Mutations in an antibody Fv modelled against riboflavin kinase

The target was a riboflavin kinase sequence from Lentilactobacillus, possibly a single domain. The site combined strand residues with neighbouring loops.

Target sequence: MDPKQINNLPDDHEKLTTEDLLKYRYETKGELINAQMDGQSIINPKDDPTRIPDSGEYTGIVKIADQERITPVTVKNSSKTKASAVIYLNLHGFTKLPHYSPIPVSIKWIKRR

Starting Fv: VH: EVQLVESGGGLVQPGGSLRLSCAASGFTFDKYFMHWVRQAPGKGLEWIGEILVKYEKPNVHEKFKDRFTISVDKAKNSAYLQMNSLRAEDTAVYYCTRLLSYNKEGPYLDVWGQGTLVTVSS VL: DIQLTQSPSSLSASVGDRVTITCRASESIIYQGLNYLQWYQQKPGKAPKLLIYAASTLQSGVPSRFSGSGSGTDFTLTISSLQPEDFATYYCQQSFSLPTFGQGTKLEIK

Predicted starting complex, target first:
Amino acid sequence: MDPKQINNLPDDHEKLTTEDLLKYRYETKGELINAQMDGQSIINPKDDPTRIPDSGEYTGIVKIADQERITPVTVKNSSKTKASAVIYLNLHGFTKLPHYSPIPVSIKWIKRR
Amino acid sequence: EVQLVESGGGLVQPGGSLRLSCAASGFTFDKYFMHWVRQAPGKGLEWIGEILVKYEKPNVHEKFKDRFTISVDKAKNSAYLQMNSLRAEDTAVYYCTRLLSYNKEGPYLDVWGQGTLVTVSS
Amino acid sequence: DIQLTQSPSSLSASVGDRVTITCRASESIIYQGLNYLQWYQQKPGKAPKLLIYAASTLQSGVPSRFSGSGSGTDFTLTISSLQPEDFATYYCQQSFSLPTFGQGTKLEIK
């Protein structure tokens, strides 16, 4: 069973809009670059560029290890044709995360703010 | 031949300002954090702060945040430490050092410059 | 900040001796089996030199008489047979959070 069928996504997933990603609560994968930078942490997306929302401000469900929080999420430099997007968020409330090591992260997009 | 070279140290009076430079060569600069660490005469190592080169995002220890700033010039492969309102206790050798931003073996400071001396004295 | 406390602060030893230096972190610095602890050697007038990273991994070019051990909060640097060039100051450093250094251990020839 392919991920499109499991996630209930439209058949033409290369054309997903930001609104589709929010509607389906698509899970964008990435890596946390640092956990302790002026209350704003940087995530490099490790997902298909067509699965990253447009640049803007969002609310997302952010999961790191066994910790999960609903938090504001900022997307910058998003492009549907290349992986240039950077994701910023405040990790307030997440505990015991190493600052430097690559840490797997996922974000389920809820709504645009 | 990975190399870091600090410059800009010297004698300065209390209340003065000084800008230190760290010239990097032999590696991909924007894959690294650049760090500043100082050592007062006869004392241990003290971390000052860092900058994630790719995003030009500095992080300066709270002790120094209101007097020191960290920046980079990617075109010159250089990092900078701007020090303001200097005091006698800021007299130290200042080192720059690097940390690879994506390293599964863990983060560590593997290459250091030889340091530049800052003396704050009347 | 995570504080690192080294013991002893200074040590006198002879060439050929086995030397141990300890480092204690104020809180755990392990994450998913990786210990975020480094050891550095510094000689007078020189920059620190990385010896060991991840608590126990020897940096390339470092002699095998150097070894590191420990986990979580308690770490040890060992020099199995002290050589003349090993007289220096040794620092532990953590990189779990924003970096901090131990106060240093000065190793002198007896």

All structures and binding changes were computed rather than measured, and reflect a model's assessment of each interface. Binder residues are labelled HC (heavy chain) or LC (light chain) and numbered sequentially along each chain; unlabelled residues are the target's. The parent means the best design so far.

1. With HC p.Tyr102Gln and LC p.Phe96Tyr, predicted binding improved. In CDR-H3, the glutamine kept packing against Ile33 and Pro102 but exchanged a hydrogen bond to Asn44 for one to Glu31. In CDR-L3, the added hydroxyl allowed a hydrogen bond to the Lys96 backbone while the ring kept its contacts. Either could have helped, and both were carried forward.

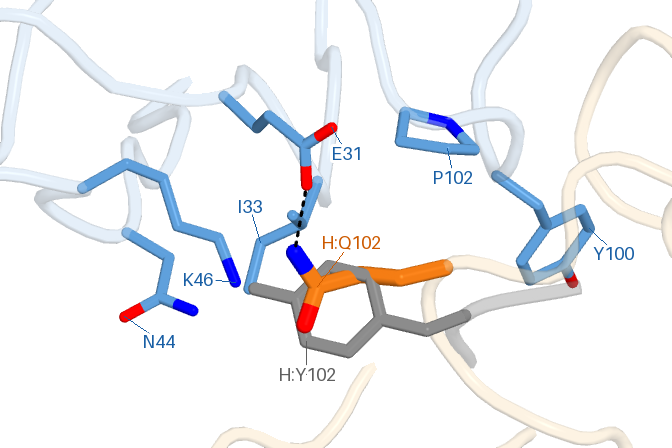
HC p.Tyr102Gln (old side chain gray, new orange) with target Glu31, Ile33, Asn44 and Pro102 (blue). Only one of the repeated predictions is pictured each time, with dashes for its possible hydrogen bonds; the discussion ignores those that don't recur across predictions.

2. Predicted binding with HC p.Tyr55Phe and HC p.Leu99Ser worsened. The CDR-H2 phenylalanine still touched Ile42 and Val86 but lost Ile33. In CDR-H3, the small, polar serine gave up leucine's packing against Tyr100, plausibly leaving that ring less buried. The parent was kept.

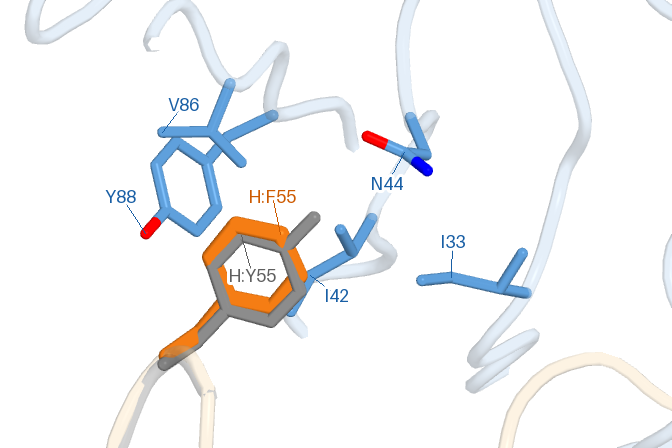
HC p.Tyr55Phe with target Ile33, Ile42 and Val86.

3. After HC p.Lys57Phe and HC p.Asn103Ser, the binder was predicted to grip more tightly than the parent. The CDR-H2 lysine had hydrogen-bonded to Gln36 and the Gln40 backbone; phenylalanine instead lay against Asn34, Gln40, Ile42 and Tyr88, a surface that seemed to suit a ring. HC residue 103, in CDR-H3, only grazed the target before and after. Both mutations were retained.

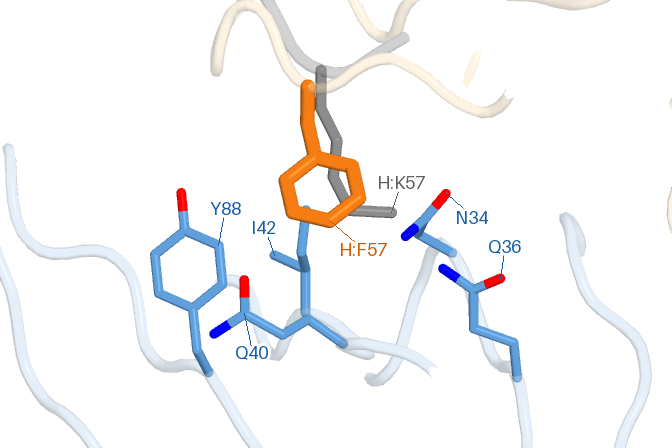
HC p.Lys57Phe with target Asn34, Gln36, Gln40, Ile42 and Tyr88.

4. The variant with HC p.Leu99Ser and LC p.Tyr96Phe was modelled as a much looser binder than the parent. Serine again fell short of packing on Tyr100, and removing the light-chain hydroxyl erased the hydrogen bond to the Lys96 backbone. Both losses may have contributed, and the pair was discarded.

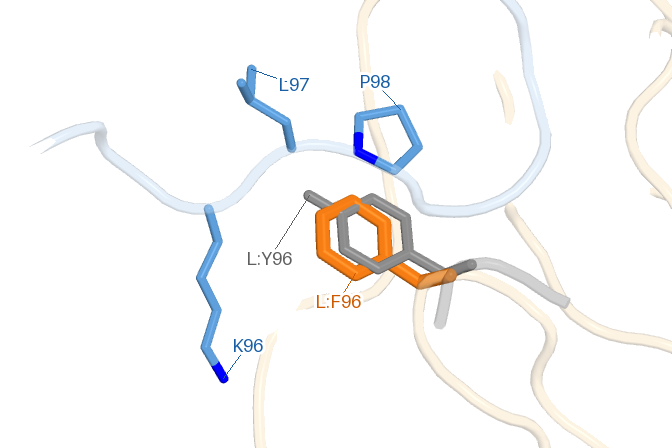
LC p.Tyr96Phe with target Lys96, Leu97 and Pro98.

5. In predicted binding, HC p.Leu99Tyr and HC p.Pro107Ile made the binder far inferior to the parent, which stood. Both new CDR-H3 residues still contacted Tyr100, but HC Gln102 lost Glu31 and Pro102. Added bulk, or the loss of proline's rigidity, may have displaced the loop.

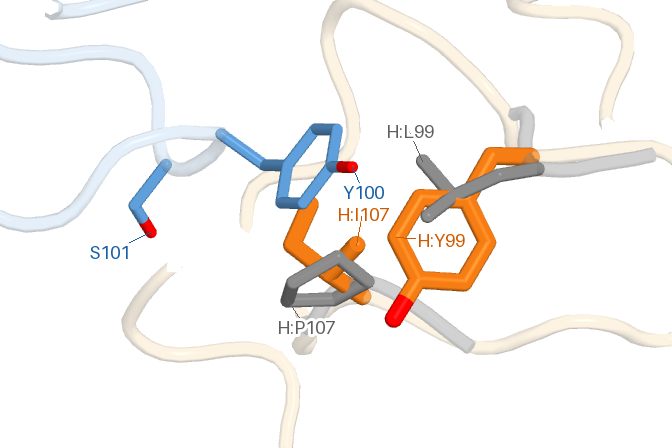
HC p.Leu99Tyr and HC p.Pro107Ile with target Tyr100 and Ser101.

6. With HC p.Glu50Arg and LC p.Tyr31Gln, predicted binding weakened sharply, and the pair was rejected. The CDR-H2 glutamate had hydrogen-bonded to His99 and Tyr100, while the CDR-L1 tyrosine had covered Leu97, Pro98 and Ile103. The variant could not be placed reliably; reversing a charge and removing a ring from a nonpolar patch were both plausible causes.

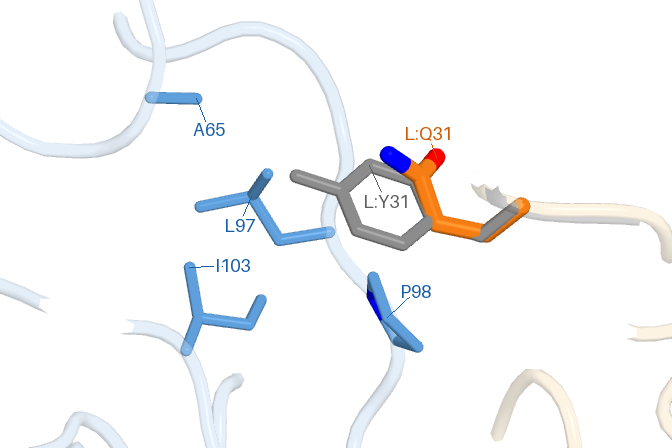
LC p.Tyr31Gln, laid onto the parent's pose, with target Leu97, Pro98 and Ile103.

7. Predicted binding with HC p.Asn59Pro and LC p.Tyr96Pro worsened greatly, so the parent remained. The CDR-H2 asparagine had hydrogen-bonded to Asn34 and Gln36, and LC Tyr96 had paired backbones with His99. Proline lacks a hydrogen-bond donor and restricts the backbone, which might explain why no dependable pose emerged.

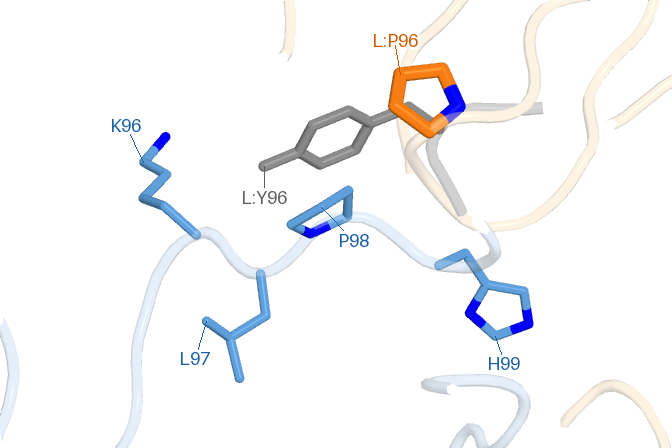
LC p.Tyr96Pro with target Lys96, Leu97, Pro98 and His99.

8. After HC p.Tyr55Asp and LC p.Tyr96Leu, the binder was expected to hold far more loosely than the parent. Aspartate kept Ile42 but lost Val86 and a hydrogen bond to Asn44. Leucine preserved the backbone pairing with His99 but lost Leu97 and the bond to the Lys96 backbone. One or both surfaces apparently preferred a ring, and neither mutation was kept.

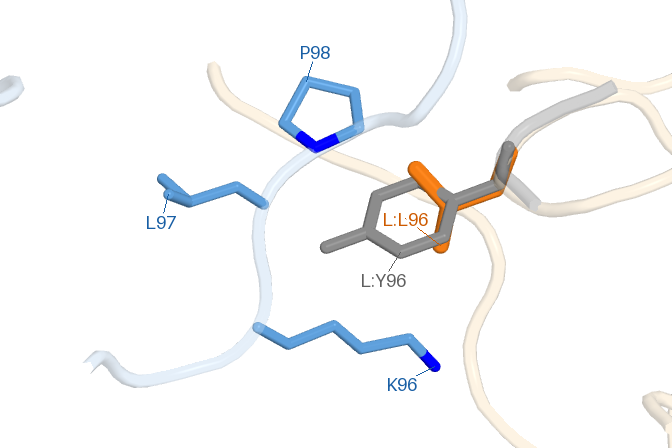
LC p.Tyr96Leu with target Lys96, Leu97 and Pro98.

9. The variant with HC p.Ser101Pro and LC p.Ile30Ser was modelled as a tighter binder and became the parent. In CDR-H3, proline packed against Ile33 and Pro102, where serine had made no lasting contact. HC Gln102 traded its earlier contacts for a backbone hydrogen bond to Ser101, and HC Ser103 bonded to the Pro102 backbone, suggesting a better-seated loop. The CDR-L1 mutation made no steady contact, and its share was unknown.

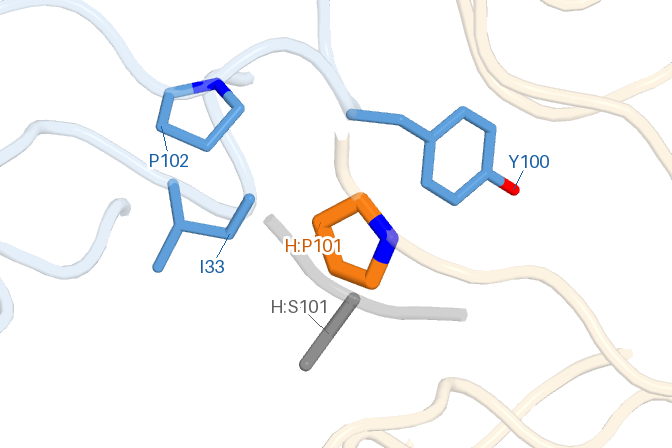
HC p.Ser101Pro with target Ile33, Tyr100 and Pro102.

10. In predicted binding, HC p.Phe33Val and LC p.Tyr31Ile left the binder far inferior to the parent. The CDR-H1 phenylalanine had spanned Ile33, Asn34 and Tyr100, whereas valine merely brushed Tyr100. Isoleucine likewise only skimmed Pro98. These shorter, branched side chains seemingly lacked the reach of rings, and both were dropped.

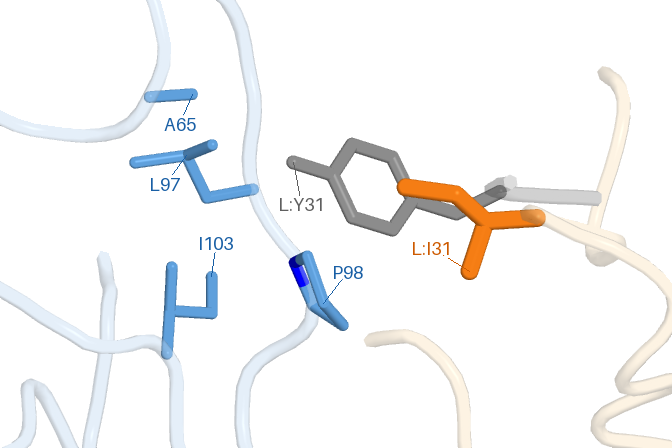
LC p.Tyr31Ile with target Leu97, Pro98 and Ile103.

11. With HC p.Pro101Tyr and LC p.Ser97Trp, predicted binding fell steeply. The CDR-L3 tryptophan reached Ala35, Gln36, Met37, Lys96 and His99, well beyond serine's light contacts. However, tyrosine lost proline's contact with Pro102, and HC Gln102 lost its bond to Ser101. The extra packing did not rescue the pair, perhaps because CDR-H3 had shifted, and the parent stayed.

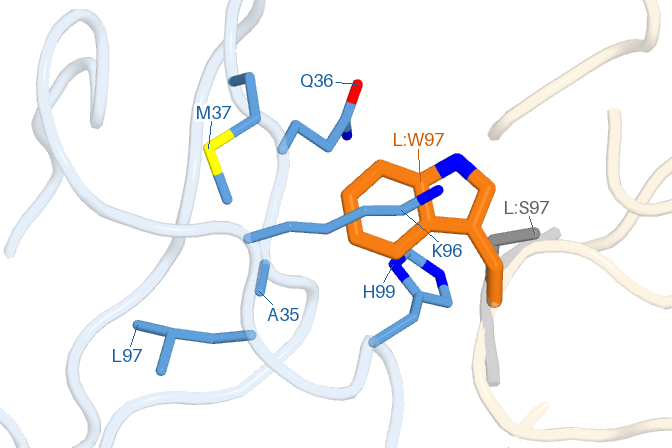
LC p.Ser97Trp with target Ala35, Gln36, Met37, Lys96 and His99.

12. Predicted binding with LC p.Tyr31Ile and LC p.Pro99Leu worsened greatly, and both were set aside. The first again removed the ring over Leu97, Pro98 and Ile103; the second replaced a CDR-L3 proline resting against Tyr100. Without a reliable pose, lost packing and altered loop shape remained conjectures.

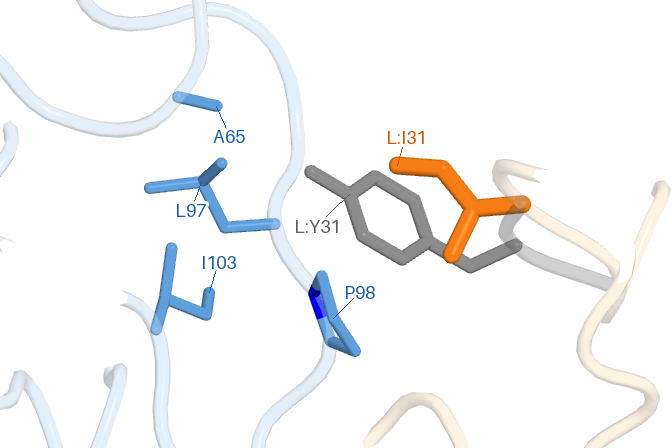
LC p.Tyr31Ile with target Leu97, Pro98 and Ile103.

13. After HC p.Leu52Phe and HC p.Ser103Ala, the binder was predicted to hold more loosely than the parent, which was retained. The CDR-H2 phenylalanine packed on Ile33, which leucine had only grazed, but HC Pro101 lost that same contact, suggesting competition for space. Alanine also lacked serine's hydrogen bond to the Pro102 backbone.

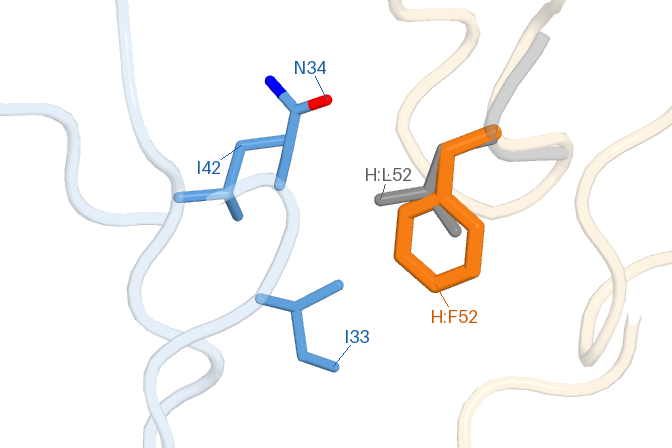
HC p.Leu52Phe with target Ile33, Asn34 and Ile42.

14. The variant with HC p.Tyr55Phe and HC p.Ser103Met was modelled as roughly level with the parent and was not adopted. Phenylalanine kept the packing on Ile42, Asn44 and Val86 without the hydrogen bond to Asn44. Methionine exchanged the bond to Pro102 for contact with Ser101. Neither hydroxyl appeared essential, pointing to HC p.Leu99Ser as the likelier cost in trial 2.

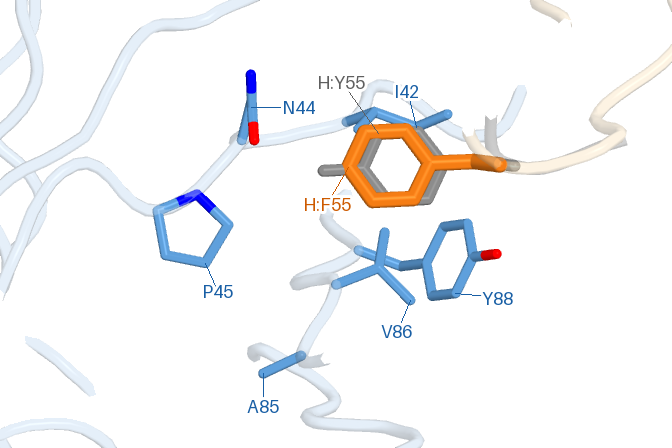
HC p.Tyr55Phe with target Ile42, Asn44 and Val86.

15. In predicted binding, HC p.Leu99His and LC p.Ser97Asp made the binder far inferior to the parent, and neither was kept. Histidine still touched Tyr100 and aspartate gained a salt bridge to Lys96, but heavy-chain contacts with Ile33, Asn34 and Asn44 were lost. A polar ring may have fitted poorly in leucine's place, although the new contacts alone did not explain the drop.

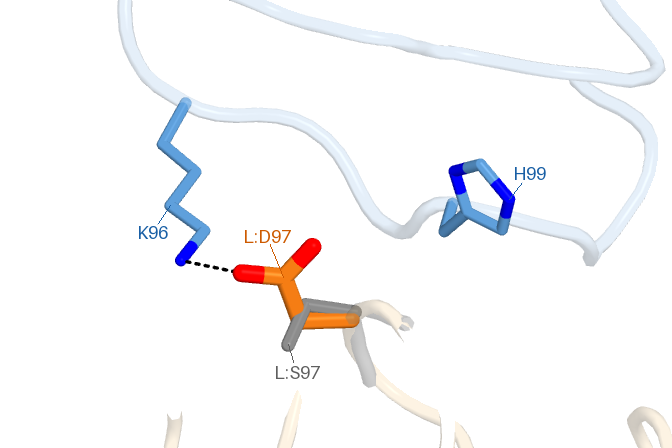
LC p.Ser97Asp with target Lys96 and His99.

16. With HC p.Ser103Phe and LC p.Leu34Asn, predicted binding held steady, leaving the parent in place. Phenylalanine lost the hydrogen bond to Pro102 and only brushed the target, while the CDR-L1 asparagine gave up a faint contact with Ser101. Both positions seemed peripheral.

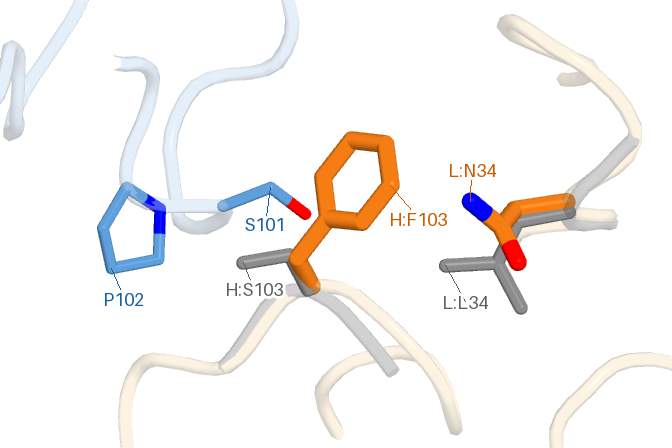
HC p.Ser103Phe and LC p.Leu34Asn with target Ser101 and Pro102.

17. Predicted binding with HC p.Glu50Thr and HC p.Pro101Glu worsened greatly, and the pair was discarded. Threonine, probably too short, lost the hydrogen bonds to His99 and Tyr100. The new glutamate lost Pro102 and set a charge beside nonpolar Ile33.

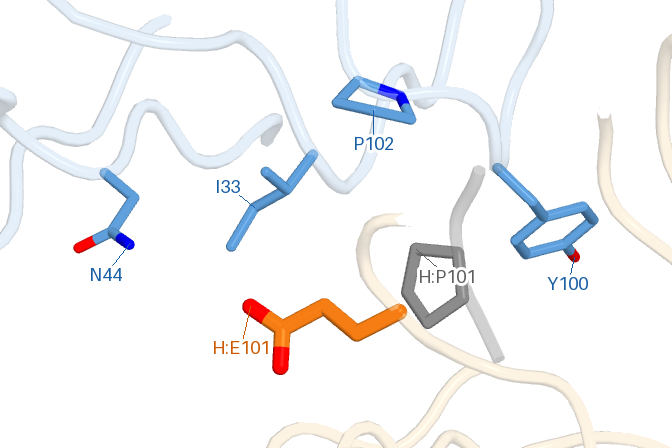
HC p.Pro101Glu with target Ile33, Tyr100 and Pro102.

The best design came from trial 9 and was predicted to bind far better than the start, with a confidently modelled interface. It carried HC p.Lys57Phe, p.Ser101Pro, p.Tyr102Gln and p.Asn103Ser, with LC p.Ile30Ser and p.Phe96Tyr.

Final Fv: VH: EVQLVESGGGLVQPGGSLRLSCAASGFTFDKYFMHWVRQAPGKGLEWIGEILVKYEFPNVHEKFKDRFTISVDKAKNSAYLQMNSLRAEDTAVYYCTRLLPQSKEGPYLDVWGQGTLVTVSS VL: DIQLTQSPSSLSASVGDRVTITCRASESISYQGLNYLQWYQQKPGKAPKLLIYAASTLQSGVPSRFSGSGSGTDFTLTISSLQPEDFATYYCQQSYSLPTFGQGTKLEIK

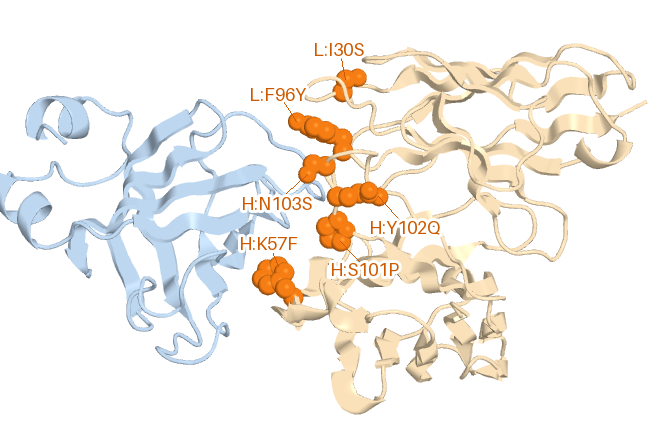
The final complex, with the target pale blue, the binder pale orange and side chains differing from the start as orange spheres.

Because mutations came in pairs, individual preferences remained inferences. The predictions favored enclosing target Tyr100 with HC Phe33, His35, Leu99 and Pro107 and LC Pro99, while HC Glu50 hydrogen-bonded to it and to His99. Along the rest of that loop, they favored tyrosines at LC 31 and LC 96, the latter also bonding to the target backbone. On the strands, they favored aromatic rings at HC 55 and HC 57 around Ile42, and a compact proline at HC 101 between Ile33 and Pro102. HC 103 and LC 34 appeared tolerant. They disfavored replacing HC Glu50 or HC Leu99, exchanging the contacting rings for smaller side chains, removing interface prolines, and adding bulk or charge where existing contacts were lost in return.